Antibody substitutions against a bacterial nucleotidyltransferase domain

A phenylalanine on a helix stood out in this site, which also offered hydrophobic strand residues and several acidic side chains. The target was a bacterial polymerase beta nucleotidyltransferase domain-containing protein, and the binder was an antibody Fv. All structures and outcomes here were computed, and none was measured.

Target sequence: MQLNKTNVIENAHKYAELVRKQFNPYKIVLFGSYAKGNWAENSDIDIAVIVENINDDFLTTSKMLNKLTRNIDYRIEPILLEKNDDRSGFLSSILLYGITL

Starting design: VH: EVQLLESGGGLVQPGGSLRLSCAASGFTLRIFRMSWVRQAPGKGLEWVSSINPSGGITYYADSVKGRFTISRDNSKNTLYLQMNSLRAEDTAVYYCARKGPDLPGIPQSIPVWGQGTTVTVSS VL: QAVLTQPASLSASPGASASLTCTLRSGLNAGRLYIYWYQQKPGSPPQYLLRYLSDSSKQQGSGVPSRFSGSKDASANAGILLISGLQSEDEADYYCMITHKKAYVFGGGTKLTVL

Co-folded model of the target and the binder:
Amino acid sequence: MQLNKTNVIENAHKYAELVRKQFNPYKIVLFGSYAKGNWAENSDIDIAVIVENINDDFLTTSKMLNKLTRNIDYRIEPILLEKNDDRSGFLSSILLYGITL
Amino acid sequence: EVQLLESGGGLVQPGGSLRLSCAASGFTLRIFRMSWVRQAPGKGLEWVSSINPSGGITYYADSVKGRFTISRDNSKNTLYLQMNSLRAEDTAVYYCARKGPDLPGIPQSIPVWGQGTTVTVSS
Amino acid sequence: QAVLTQPASLSASPGASASLTCTLRSGLNAGRLYIYWYQQKPGSPPQYLLRYLSDSSKQQGSGVPSRFSGSKDASANAGILLISGLQSEDEADYYCMITHKKAYVFGGGTKLTVL
Repeated sequence: MQLNKTNVIENAHKYAELVRKQFNPYKIVLFGSYAKGNWAENSDIDIAVIVENINDDFLTTSKMLNKLTRNIDYRIEPILLEKNDDRSGFLSSILLYGITL
Repeated sequence: EVQLLESGGGLVQPGGSLRLSCAASGFTLRIFRMSWVRQAPGKGLEWVSSINPSGGITYYADSVKGRFTISRDNSKNTLYLQMNSLRAEDTAVYYCARKGPDLPGIPQSIPVWGQGTTVTVSS
Repeated sequence: QAVLTQPASLSASPGASASLTCTLRSGLNAGRLYIYWYQQKPGSPPQYLLRYLSDSSKQQGSGVPSRFSGSKDASANAGILLISGLQSEDEADYYCMITHKKAYVFGGGTKLTVL
């Protein structure tokens, strides 16, 4: 179990709660090195915000997701994904190894 | 096949402007942090600018801040670099580069670079 | 001063090994950072080789031979790219890179000559 994990996990959950207050995501998943336990001091905290579809302006939604990181942890890197768009297999990979928040 | 193709380079006078494009194919740009990295003739690699996957946060090297603007149009799967107030020291090959999420063991985490486009700033 | 320092050149014989160093400035800890390595041949763009944090936390680039590997030298505050079984095609420029404060920082590069 990783080491500064309490701080990162707590901040990830705080971020997820702020996202839910403003959006209706399908899932929010912590992935990347913090989820797998191989993080470095210069690693981003990768958080996938998965929605049914991106009907709203993608840029506007993405700006709001980034704005929400500022009061929590600047290392958070939000990535906006659609539930039904997994042509690359990326979504399946993060769901396999990620931590649902 | 995953590819990045830069275009828009050329010869321009000091004080001029150019807009570089980087077309992505074989993958969707939306999930990647994208960067511009340049290399002056006979010199090493110099980071210029980055834009996060969502497009809402941009970063610039001090040498280009206020003169260059990075942007992306995910609907066109294309990255841009608007270069204004060009100087002789901006002469370089400009590469666009993909950095995947920090998740080792998946193909999307592998960095990818384009072939580069040459910008020459000369009077 | 410079965030990452690499020697300008290194020579080694075919079949031998080369160790390319990337020294971090004081205030950064090489042992706590992913260090990325790139190869560049004349007239070509840089190619990703690998990144290395530790033996349990590393990544080889797609198609990169296993004779390329990463390590750290804690006493020198440095990352190391080891190339074993040197071949003439390994003659190239090699760059290290870290992410620092959301920027990419490159070393000055090492020109490897295989004689």

Numbering runs sequentially along each chain. Antibody residues are always marked heavy or light, and unmarked ones, like that phenylalanine, Phe90, belong to the target. Each mutant was compared with its parent, the best so far, which I call the working design.

Relative to the start, asparagine in place of light Arg32 seemed to leave predicted complex formation unaffected. A salt bridge to Glu41 became a hydrogen bond while the backbone pairing and packing survived, so the charge appeared dispensable. The working design stayed the same.

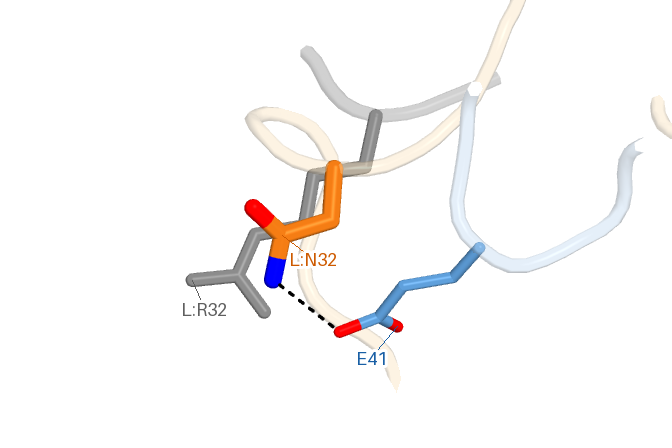
Asparagine in place of light Arg32 beside Glu41, with the old side chain gray, the new one orange and the target blue. Only one of the repeated predictions is pictured each time, with dashes for its possible hydrogen bonds; only those that persist from model to model count as bonds in the text.

With leucine in place of heavy Pro53, tyrosine in place of heavy Gln108 and glutamate in place of light Lys102, predicted affinity fell sharply. The proline had rested on Glu77 and Ile79, the glutamine had hydrogen-bonded to Ser88, and the lysine had paired with Asp44. Charge repulsion at Asp44 was plausible, but the mutant could not be placed reliably enough to tell.

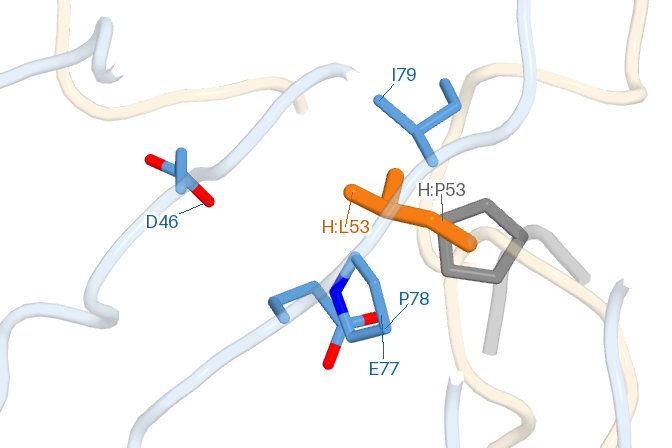
Leucine in place of heavy Pro53, with Asp46, Glu77, Pro78 and Ile79.

With tyrosine in place of heavy Arg33, glycine in place of heavy Pro53 and isoleucine in place of light Leu53, the target was predicted to be engaged far worse. The originals had supplied a salt bridge to Glu77 and packing against Glu77, Ile79 and Ala40. No dependable structure showed what replaced those contacts.

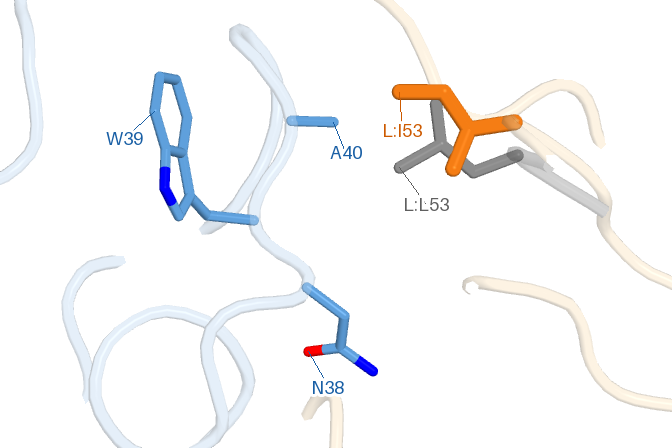
Isoleucine in place of light Leu53, with Asn38, Trp39 and Ala40.

As for serine in place of heavy Arg30, modelled binding was about the same. Contact with Phe58 and a salt bridge to Asp85 vanished, perhaps offset by light Tyr34 picking up Asn38 and Asn42. The arginine stayed.

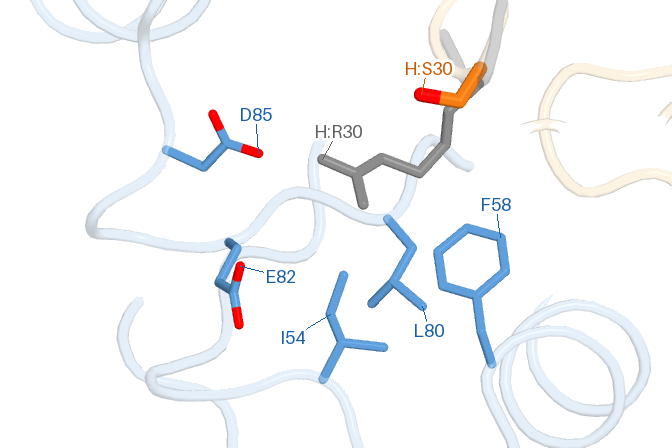
Serine in place of heavy Arg30, with Phe58, Glu82 and Asp85.

The mutant with histidine in place of heavy Arg33 and lysine in place of light Arg32 was expected to bind more weakly. The arginines had paired with Glu77 and Glu41 respectively, but the new geometry was too uncertain to assign a cause.

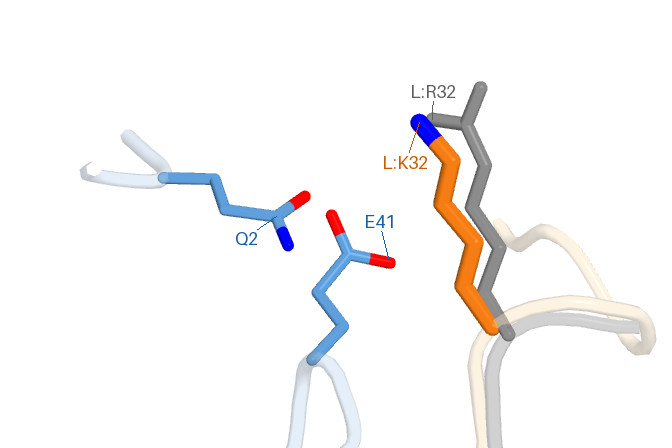
Lysine in place of light Arg32, with Gln2 and Glu41.

Lysine in place of light Thr99 was judged better in computed binding. The backbone hydrogen bond to Asn42 remained, and the longer, positive side chain added a salt bridge to Asp44, the likely source of the gain. This became the working design.

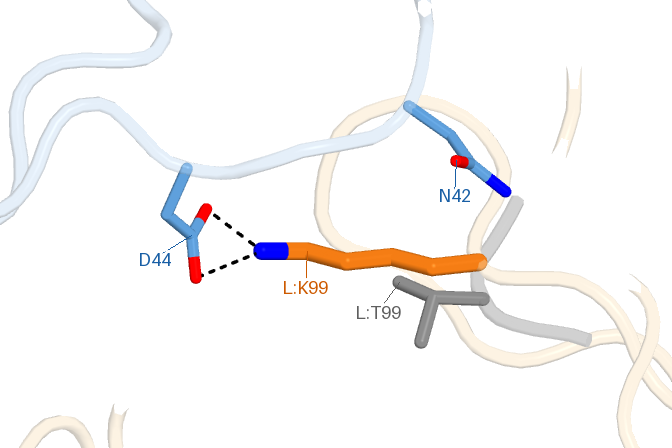
Lysine in place of light Thr99, with Asn42 and Asp44.

Valine in place of heavy Ile31, isoleucine in place of heavy Asn52 and glutamine in place of heavy Leu103 together seemed to disfavor the modelled complex. Valine kept Phe90 and added Leu81, but isoleucine gave up the hydrogen bond to Asn66. Glutamine moved to Gly32, Lys36 and Tyr97, leaving the Phe31 and Phe90 rings that leucine had covered. Either loss could have mattered.

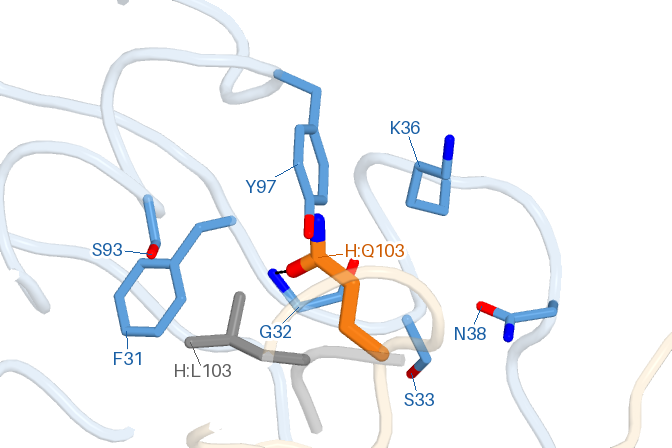
Glutamine in place of heavy Leu103, with Phe31, Gly32, Lys36 and Tyr97.

With tyrosine in place of both heavy Thr28 and heavy Asn52, and asparagine in place of heavy Asp102, predicted affinity fell. The tyrosines reached Arg87 and Glu77, and the new asparagine hydrogen-bonded to Lys36. However, heavy positions 52 and 54 lost their hydrogen bonds to Asn66, which may have outweighed those additions.

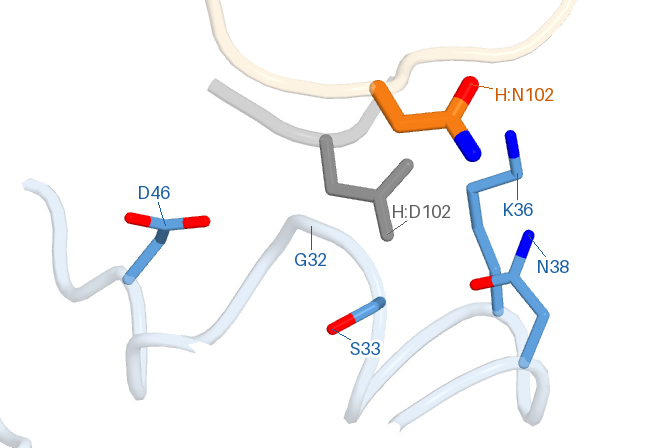
Asparagine in place of heavy Asp102, with Gly32, Ser33, Lys36 and Asn38.

With lysine in place of heavy Arg33 and leucine in place of light Tyr34, the target was engaged less well in the prediction. Lysine, like the arginine by then, only grazed the target. Leucine traded the tyrosine's hold on Asn38 and Ala40 for a backbone hydrogen bond to Asn42. Light Lys102 also lost its salt bridge to Asp44, suggesting a disturbed light-chain grip.

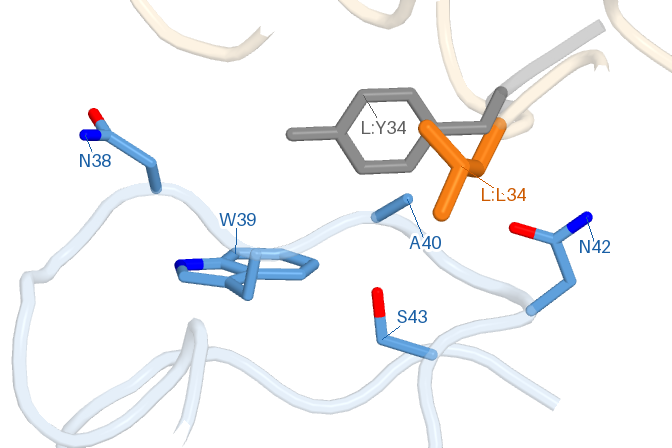
Leucine in place of light Tyr34, with Asn38, Ala40 and Asn42.

As for valine in place of heavy Gly56 with tyrosine in place of heavy Pro101, predicted binding was far tighter. Valine settled against the helix at Ser62 and Lys63, where glycine had offered almost nothing. Tyrosine kept the proline's contacts with Phe31 and Phe90 and extended to Asp46 and Ile79, while heavy Lys99 gained a salt bridge to Asp44. Both larger side chains probably filled empty space, though their contributions were not separated. Both entered the working design.

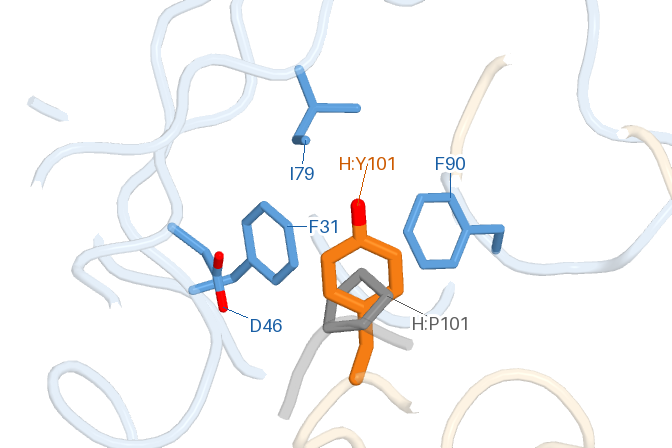
Tyrosine in place of heavy Pro101, with Phe31, Asp46, Ile79 and Phe90.

The mutant with phenylalanine in place of heavy Ser54, histidine in place of heavy Gln108 and tyrosine in place of light Lys99 was expected to bind far more weakly. The antibody shifted, with the phenylalanine on Ile79 and Leu81 instead of Phe58, and the histidine at Asp44 instead of Ser88 and Phe90. Tyrosine still met Asp44 but could not form a salt bridge, and heavy Ile31 left Phe90. The new contacts apparently made a poorer overall fit.

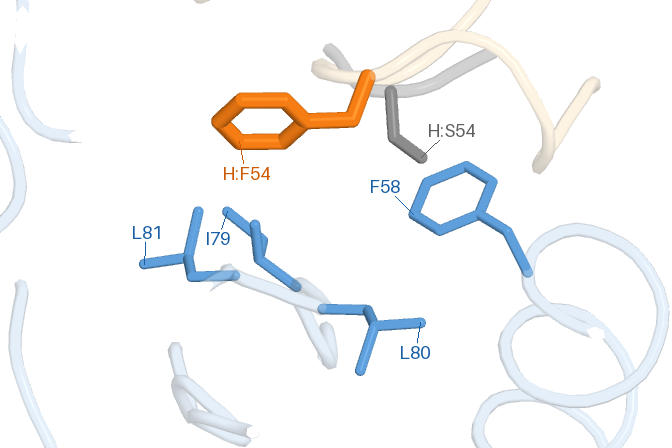
Phenylalanine in place of heavy Ser54, with Phe58, Ile79 and Leu81, and the old binder laid onto the new pose.

Isoleucine in place of heavy Arg30 with serine in place of heavy Leu103 was judged worse in computed binding. Isoleucine kept Phe58 but lost a hydrogen bond to the Leu80 backbone. Serine exchanged packing against Phe31, Phe90 and Ile94 for a hydrogen bond to Tyr97, probably a poor trade, and heavy Asp102 lost its salt bridge to Lys36.

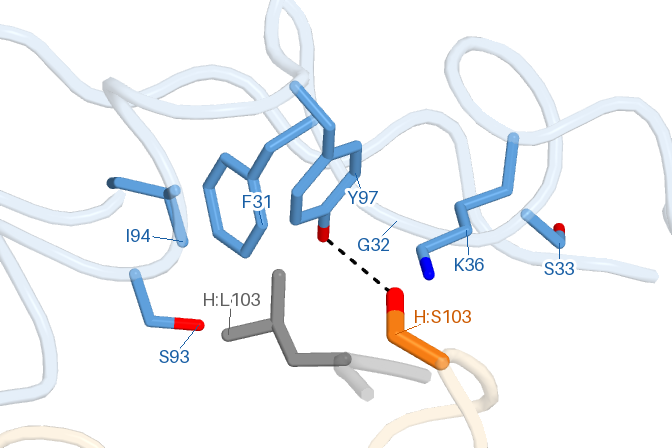
Serine in place of heavy Leu103, with Phe31, Lys36, Ile94 and Tyr97.

Glutamine in place of heavy Arg33 with glycine in place of light Ser57 seemed to leave predicted complex formation unaffected. Arginine and glutamine alike only brushed Asp44, and glycine loosened a contact with Asn38. Neither position looked essential at this stage, and neither substitution was kept.

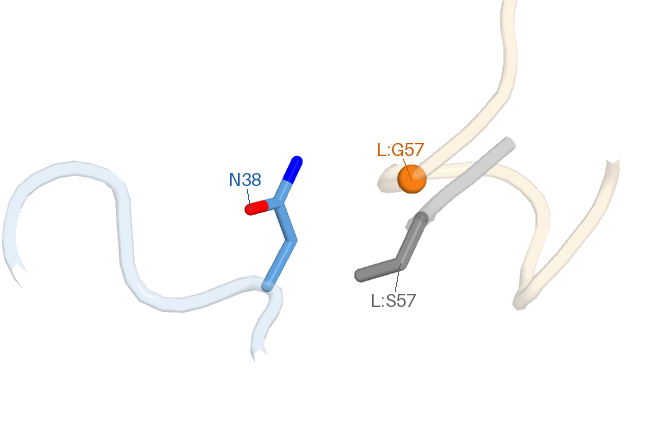
Glycine in place of light Ser57, with Asn38.

With methionine in place of heavy Leu103, predicted affinity held steady. It kept Phe31 and Ile94 and swapped Phe90 for Ser93, suggesting that a similarly sized hydrophobic side chain could serve. The working design retained leucine.

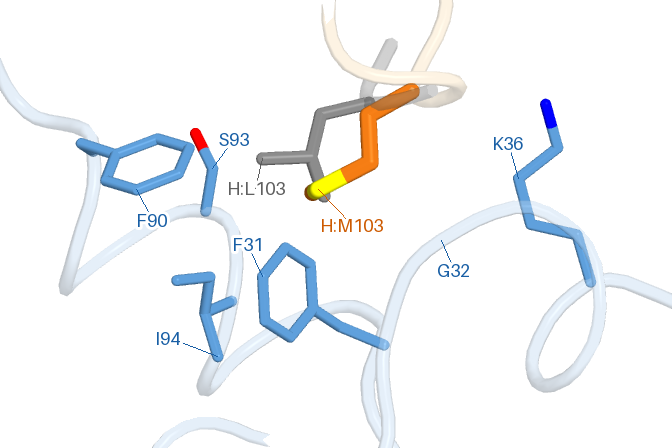
Methionine in place of heavy Leu103, with Phe31, Phe90, Ser93 and Ile94.

With valine in place of heavy Tyr101, glycine in place of heavy Leu103 and leucine in place of heavy Ile106, modelled engagement was far worse. Valine reached only Phe31, glycine had no side chain to cover Phe31, Phe90 and Ile94, and the new leucine lost Ser93. Stripping so much packing from heavy CDR3 probably explained the drop.

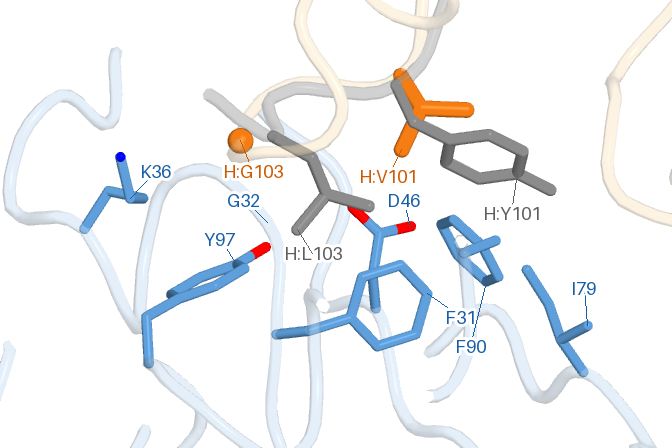
Glycine in place of heavy Leu103 and valine in place of heavy Tyr101, with Phe31, Ile79 and Phe90.

As for serine in place of heavy Arg30, alanine in place of heavy Ile57 and glycine in place of heavy Gln108, predicted binding was looser. Serine largely withdrew from Phe58 and Leu80, alanine from Asn66, and glycine entirely from Ser88 and Phe90. The serine alone had been tolerated, which pointed toward the other two, although that was on an earlier working design.

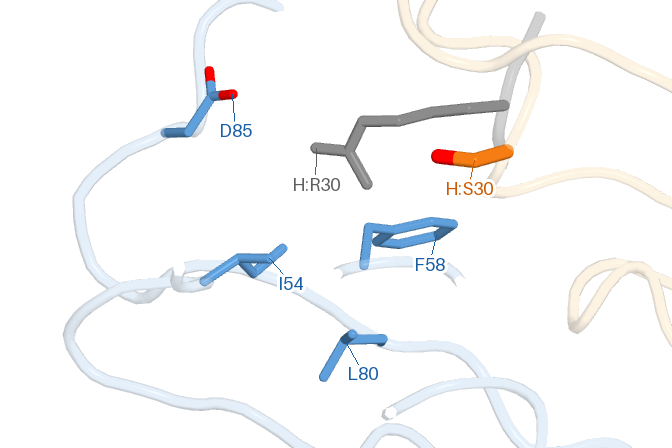
Serine in place of heavy Arg30, with Phe58, Leu80 and Asp85.

The mutant with tryptophan in place of heavy Ile31, glycine in place of heavy Ser54 and threonine in place of light Tyr34 was expected to bind more tightly. The broad tryptophan ring kept Phe90 and added Leu81 and Asp85, while glycine eased off Phe58 and threonine shed most contact with Asn38, Ala40 and Asn42. Heavy Thr28, heavy Arg30 and heavy Asn52 gained polar links to Arg87, Glu82 and Glu77 respectively. The gains presumably outweighed the losses, though no substitution was tested alone. All three were kept.

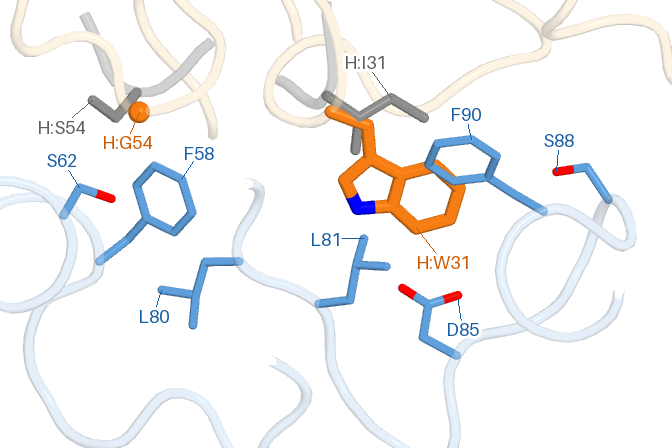
Tryptophan in place of heavy Ile31 and glycine in place of heavy Ser54, with Phe58, Leu81, Asp85 and Phe90.

That mutant was the best overall, predicted to bind far better than the start, with a confidently modelled interface.

Final design: VH: EVQLLESGGGLVQPGGSLRLSCAASGFTLRWFRMSWVRQAPGKGLEWVSSINPGGVITYYADSVKGRFTISRDNSKNTLYLQMNSLRAEDTAVYYCARKGYDLPGIPQSIPVWGQGTTVTVSS VL: QAVLTQPASLSASPGASASLTCTLRSGLNAGRLTIYWYQQKPGSPPQYLLRYLSDSSKQQGSGVPSRFSGSKDASANAGILLISGLQSEDEADYYCMIKHKKAYVFGGGTKLTVL

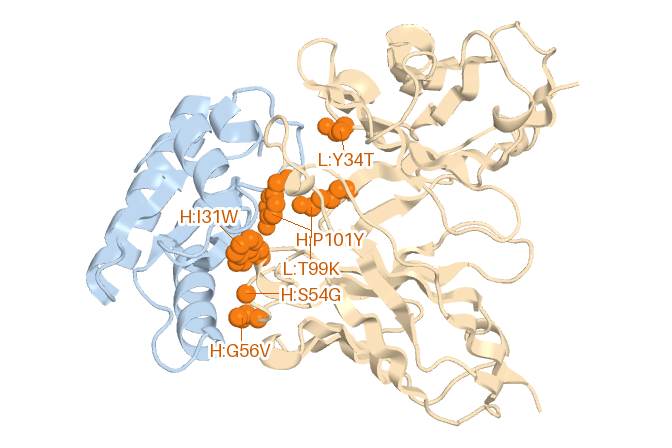
The final complex, with the target pale blue, the binder pale orange and side chains that differ from the start as orange spheres.

Overall, the predictions favored broad hydrophobic cover of Phe90 and Phe31, with aromatics at heavy 31 and 101, leucine or methionine at heavy 103, and heavy Ile106 and heavy Gln108 alongside. Around Asn66 and Glu77, they favored the hydrogen bonds of heavy Asn52 and the compact packing of heavy Pro53, heavy Val56 and heavy Ile57. Asp44 was best met by lysines at light 99, light 102 and heavy 99, with only light 99 tested alone, and Lys36 by heavy Asp102. Light 32, heavy 30 and heavy 33 each tolerated losing their charge in at least one setting. The combinations to avoid, by these predictions, put small or polar residues at heavy 103, shrank heavy 101, replaced heavy Asn52 or heavy Pro53, added bulk at heavy 54, or removed a lysine facing Asp44.